Student: The target is the pyridoxamine 5'-phosphate oxidase family protein from Nesterenkonia natronophila.

Target sequence: MLAMNQYGESHSVSVLDTEEIWRLLGKNSFGRLVLVVDRRVDIFPINYASSPDRAIIFQTASGTKLAELTVNEKVLFEVDDISSNQAWSVMVRGHAQWLQKSAEIQEAEDLKLRPWVPTLKDHYVRIIPTEISGRRFQFAADSSGDLGEGSRSG

Starting binder: NMLRERFKSKFEEYFEFLLDQTGGDLDEAEELLRELVEELKPVLERYGIFDEDIEEIIEEIMRYYRQ

Folding the sequences together gives this model.
Amino acid sequence: MLAMNQYGESHSVSVLDTEEIWRLLGKNSFGRLVLVVDRRVDIFPINYASSPDRAIIFQTASGTKLAELTVNEKVLFEVDDISSNQAWSVMVRGHAQWLQKSAEIQEAEDLKLRPWVPTLKDHYVRIIPTEISGRRFQFAADSSGDLGEGSRSG
Amino acid sequence: NMLRERFKSKFEEYFEFLLDQTGGDLDEAEELLRELVEELKPVLERYGIFDEDIEEIIEEIMRYYRQ
């Protein structure tokens, strides 16, 4: 597998552990959902939140998206970021569930999901992870440019 | 080039997911990967990844899986 050859921490690529993955997911609110239905792939942006029990929650008004998830609940969810001195990527494979019970909907509403157009977009979907992975790509951030001190988190 | 490595890693993760979704059918998974990457082209181009880079990356991935 190609990732195995890059796993060895060649000065510029590292594998994220589970704690760091969930920390990154908790600090971000946009990602992309990938799914396959009827031999076609679909990808769309979602506004999400991570839950305290480590699931991904998003809201949609789209009947098409809900129907697709009913046919095939296996999804790939991704979040990534790029800055002047690094990039990272997180991938979550999981099973999507349309939330129907009032208690689950209330928990989802208590998260910080706020669609820009709030009316009539009230179907919550939960992704239960089955596999997660993440990588960080470190750039040569010490070039001579007079950039502001790049954030060196960590 | 670290941006190229980042996108290659992303395409590999996509491919593995798509390969699972197609029951191990390499040709179908490749077709789906190409469809997916086409949807992402505006993002890729913003980061300097153009058609030639995309084709090279996909060929590298497929060469690995078909050996």

Tutor: All structures here are predicted, and every change in binding is a computer model's judgment of them, not a measurement.

Student: What does M to L at position 2 of the binder do?

Tutor: It scores about level with the starting design, which remains the running best. In the first helix, M2 lies against the target's S12, V13, F137 and F139. Leucine keeps both phenylalanines and trades the other two for H11, so either hydrophobic side chain seems adequate.

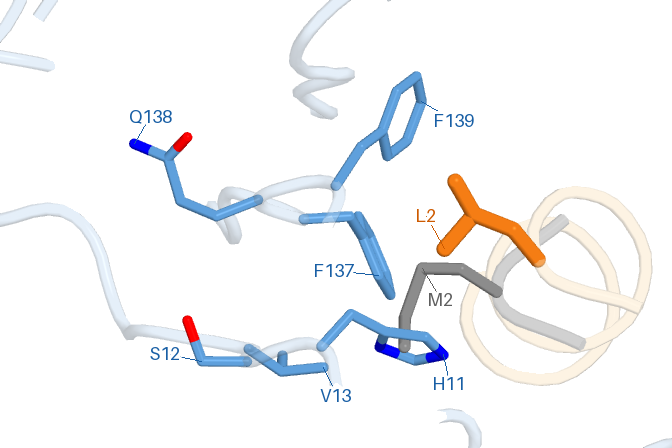
M to L at position 2 near target H11, S12, V13, F137 and F139, with the old side chain gray, the new one orange and target residues blue. Each close-up shows one of several predicted models, with close polar atoms joined by dashes; the text counts only contacts that most of the models share.

Student: How about E to A at position 5 together with R to K at position 46?

Tutor: The predicted effect is positive, and both substitutions enter the running best. Position 5 only grazes the target's F137 before and after, while position 46, in the second helix, has no lasting target contact either way. Binder K10 also loses touch with target M91. These contacts don't explain the gain, and neither substitution can be credited alone.

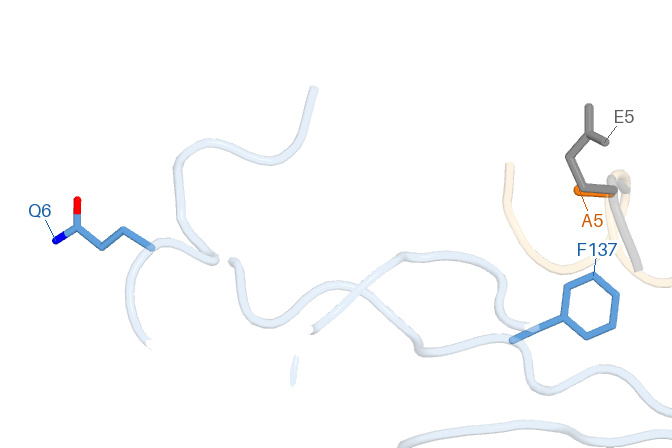
E to A at position 5, with target Q6 and F137.

Student: And K to V at position 10 with F to S at position 17?

Tutor: That variant scores far below the running best, and the model cannot place it reliably. Binder K10 had formed salt bridges with target E78 and D80, while binder F17 rested on V34, K74, V75 and L76. Losing the charge, the ring or both could be responsible.

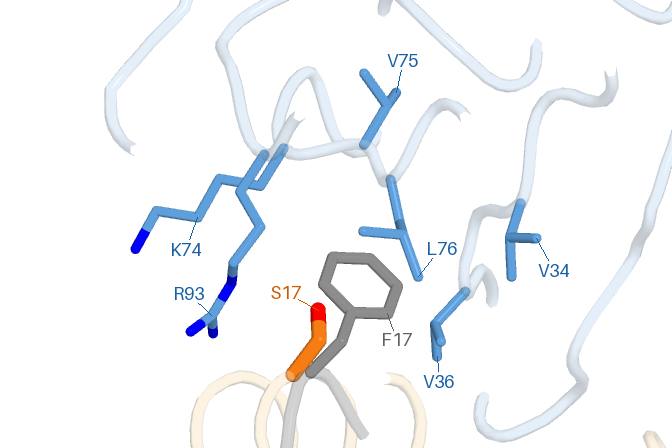
F to S at position 17, laid onto the earlier design's pose, with target V34, V36, K74, V75, L76 and R93.

Student: What about K to Y at position 10, on its own?

Tutor: The predicted effect is strongly negative, again with no dependable binding position. Tyrosine, like valine, has no positive charge to offer the target's E78 and D80, which suggests that this acidic pair needs a basic partner.

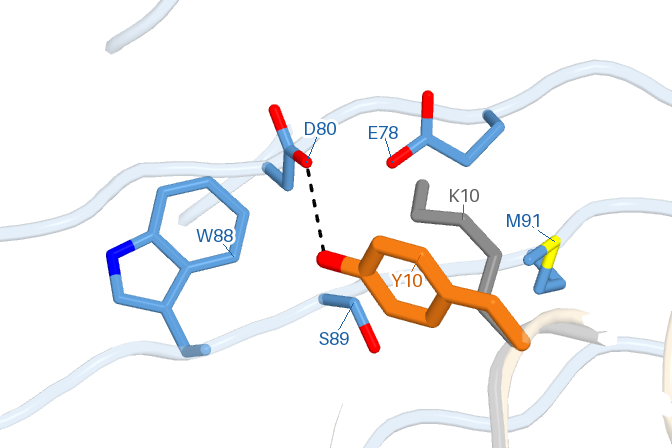
K to Y at position 10, with target E78, D80, W88, S89 and M91.

Student: How does F to Y at position 17 fare?

Tutor: It is predicted to bind much more weakly. The binder adopts a different pose, with Y17 against target S102, I105 and L120 instead of the patch around V34 and L76. Tyrosine adds only a hydroxyl, but burying one without a hydrogen-bond partner is costly. The original patch probably favors a wholly nonpolar ring, which serine also fails to supply.

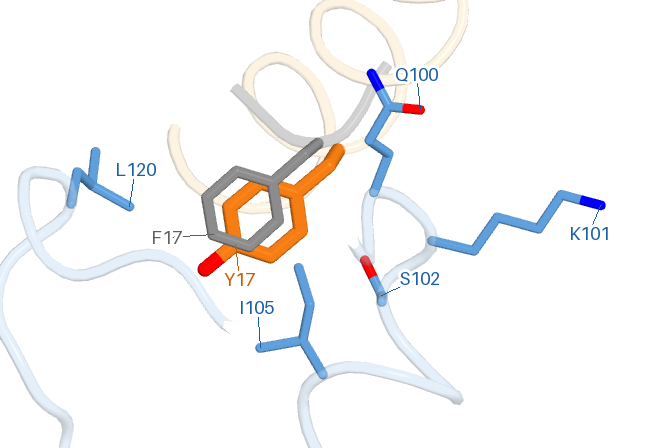
F to Y at position 17, with the old binder laid onto the new pose, near target Q100, K101, S102, I105 and L120.

Student: What happens with L to K at position 32?

Tutor: This scores far below the running best. From the second helix, L32 nestles against target V36 and R40, whereas the lysine variant has no trustworthy placement. A positive charge is plausibly unwelcome between a valine and an arginine.

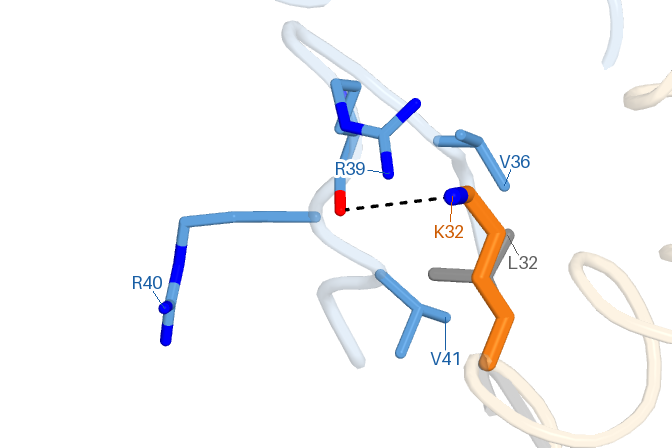
L to K at position 32, with target V36, R39, R40 and V41.

Student: And Y to Q at position 14?

Tutor: The predicted effect is negative, and large. In the first helix, Y14 presses against target L76, E78 and M91 and hydrogen-bonds to E78. Glutamine keeps the hydrogen bond but loses the packing, so the ring's broad surface appears to be what counts.

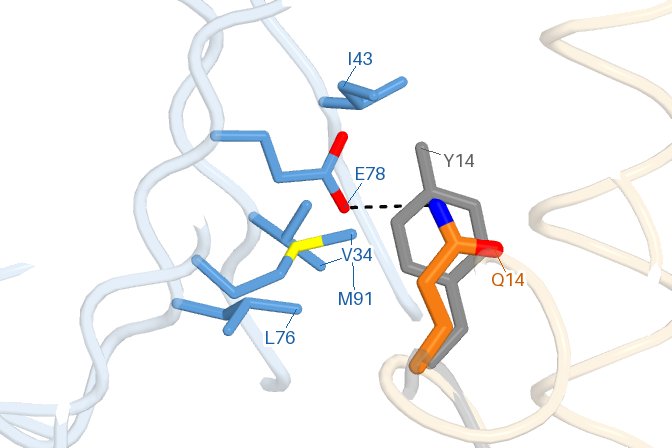
Y to Q at position 14, with target V34, I43, L76, E78 and M91.

Student: What comes of S to V at position 9?

Tutor: The score is essentially unchanged, so serine stays. Binder S9 touches target F137, and valine adds packing against R135. The extra contact brings no evident benefit.

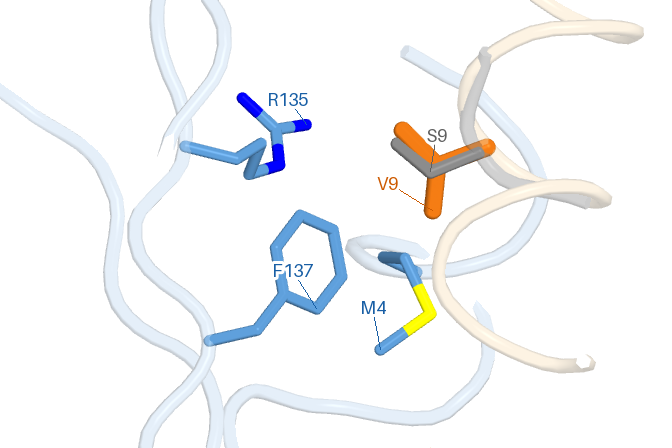
S to V at position 9, with target M4, R135 and F137.

Student: What about L to Q at position 32?

Tutor: The variant is predicted to bind far more weakly. Glutamine hydrogen-bonds to the backbone of target R39 but gives up leucine's packing against V36 and R40. Even without a charge, a polar group seems a poor exchange for that nonpolar fit.

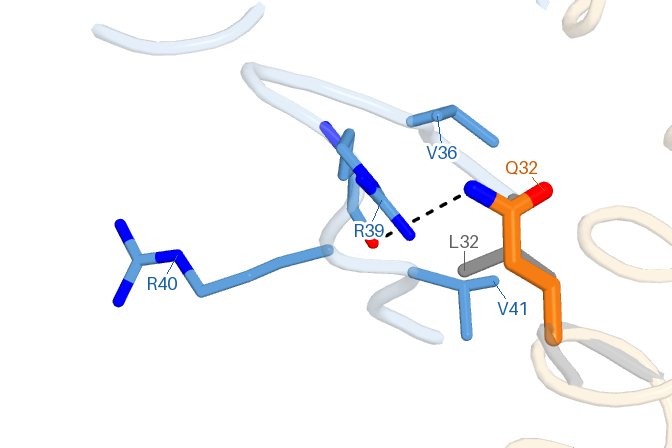
L to Q at position 32, with target V36, R39, R40 and V41.

Student: And L to Y at the same position?

Tutor: It scores well below the running best, by a large margin. Tyrosine keeps target V36 and R40 and also reaches R39 and V41. Elsewhere, binder R6 gains target A87, while binder E28 stops packing against R39. The contacts alone don't account for the drop, though the bulky ring may fit less comfortably than leucine.

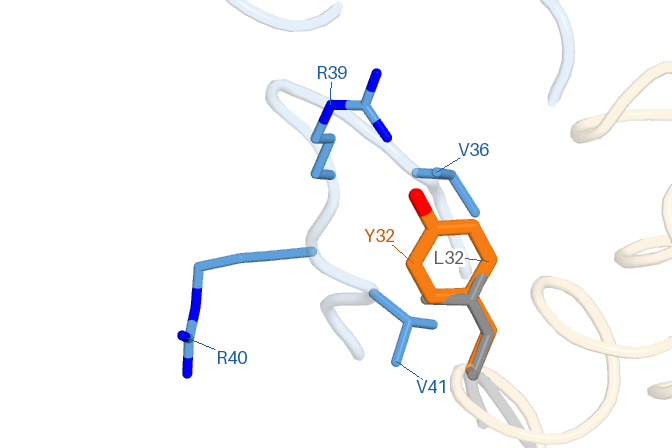
L to Y at position 32, with target V36, R39, R40 and V41.

Student: How does L to F at position 18 do?

Tutor: The predicted effect is sharply negative. From the first helix, L18 only brushes target V36 and V41, while phenylalanine sits against both and V34. Other contacts shift: binder K10 meets M91, D20 pairs with K74 and E35 meets R40, but binder R6 loses I82 and E28 loses its packing against R39. The cause is unclear, although the ring may push its neighbors out of place.

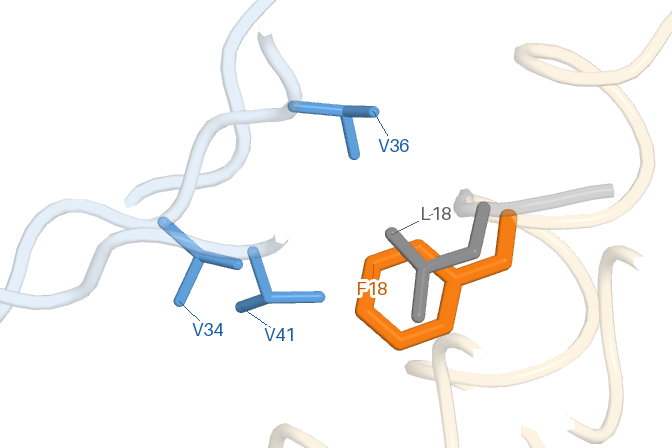
L to F at position 18, with target V34, V36 and V41.

Student: What does L to V at position 32 give?

Tutor: A score far below the running best, with the binder's placement uncertain. Valine is nonpolar but shorter and less suited to a helix, and may not reach target V36 and R40. With lysine, glutamine and tyrosine, this suggests the site needs leucine's shape as well as its hydrophobicity.

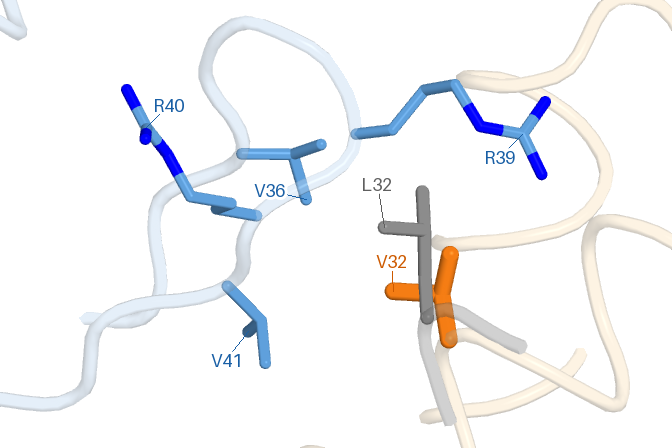
L to V at position 32, with target V36, R39, R40 and V41.

Student: And E to D at position 28?

Tutor: The predicted effect is neutral, and glutamate is retained. The shorter aspartate stops packing against target R39 but keeps the salt bridge, while binder M2 picks up target V13. Either acid apparently serves at this second-helix position.

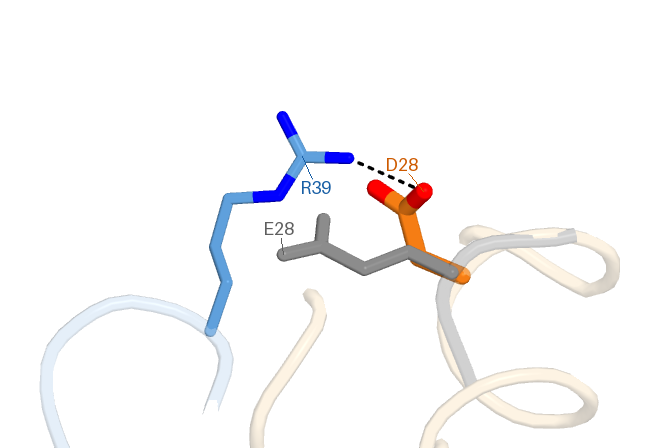
E to D at position 28, with target R39.

Student: What about E to Q at position 39?

Tutor: This variant is predicted to bind more tightly and becomes the running best. Binder Q39, in the second helix, still lies against target I43 and adds a hydrogen bond to the backbone of V41. Its amide can donate to a backbone carbonyl, as a charged glutamate cannot, which may explain the gain. Meanwhile, binder D20 gains a salt bridge with K74, Q21 loses its hydrogen bond to N72, and E28 loses packing against target R39.

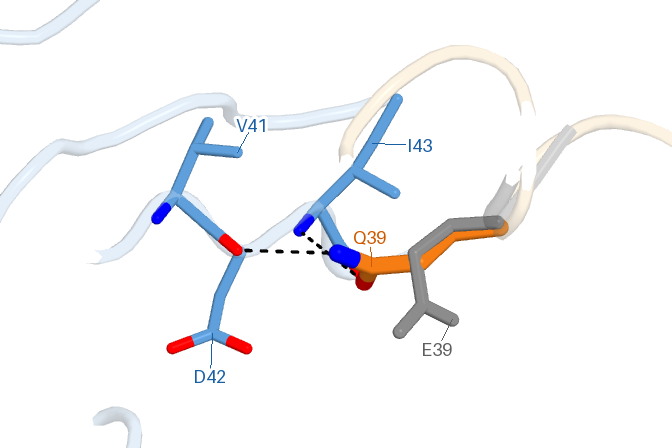
E to Q at position 39, with target V41, D42 and I43.

Student: How does R to F at position 6 fare?

Tutor: It scores above the running best and is carried forward. In the first helix, R6 had a salt bridge with target D80 and lay against I82, A87 and F137. Phenylalanine gives up D80, keeps the other three and adds W88 and S89, while binder S9 loses a hydrogen bond to R135. This largely nonpolar patch seems to suit a ring better than a charge, perhaps because binder K10 already pairs with D80.

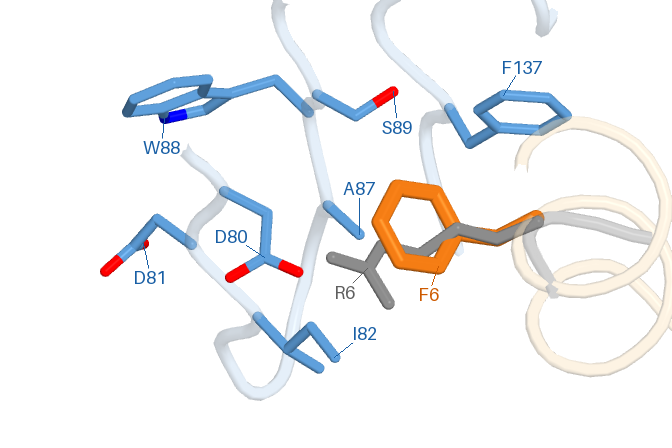
R to F at position 6, with target D80, D81, I82, A87, W88, S89 and F137.

Student: And E to D at position 35?

Tutor: It scores much the same, so glutamate stays. Aspartate still touches target V41 but loses the hydrogen bond to its backbone, suggesting that this particular bond contributes little.

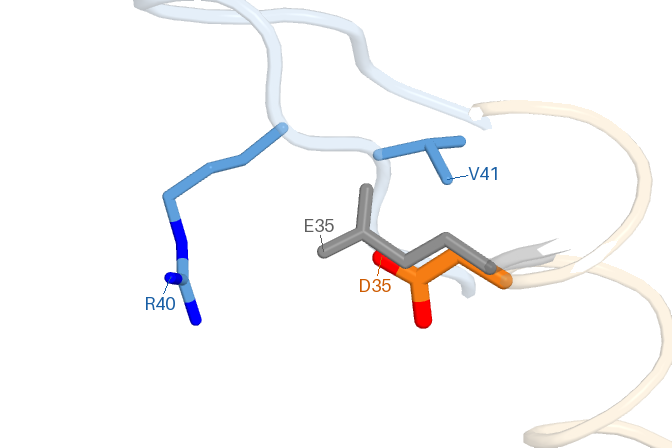
E to D at position 35, with target R40 and V41.

Student: Which design is best overall?

Tutor: The one combining E to A at position 5, R to F at position 6, E to Q at position 39 and R to K at position 46. It is predicted to bind far more tightly than the starting design, and its interface is modelled with confidence.

Final binder: NMLRAFFKSKFEEYFEFLLDQTGGDLDEAEELLRELVEQLKPVLEKYGIFDEDIEEIIEEIMRYYRQ

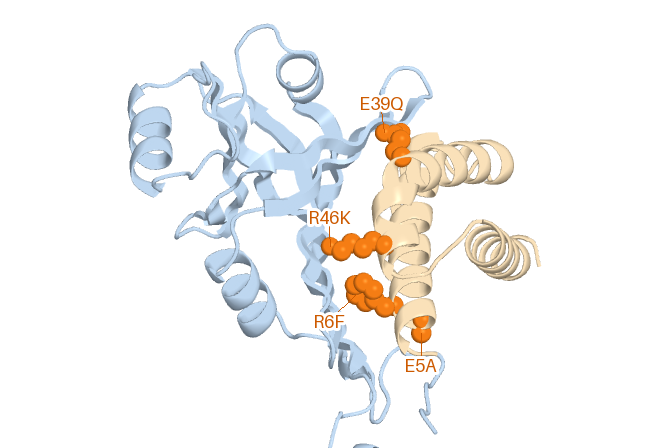
The whole final complex, with the target pale blue, the binder pale orange and side chains that differ from the start as orange spheres.

Student: So what does this target want from a binder?

Tutor: The predictions favor two helices laying well-fitted nonpolar side chains across the target's strands. On the binder's first helix, that means phenylalanine at 6 for the patch around I82 and F137, tyrosine at 14 over L76 and M91, and phenylalanine at 17 against V34 and L76. A positive charge at 10 complements target E78 and D80. On the second helix, they favor leucine at 32 against V36 and R40, and a neutral amide at 39 to hydrogen-bond with the backbone around V41. Binder positions 2, 9, 28 and 35 tolerate the modest substitutions tried.

The predictions argue against removing the charge at 10 or the ring at 14, adding a hydroxyl at 17, enlarging the leucine at 18, or putting a polar, shorter or bulkier residue at 32. Extra contacts alone are no guarantee, since the shape and chemistry of the side chain making them appear to matter more.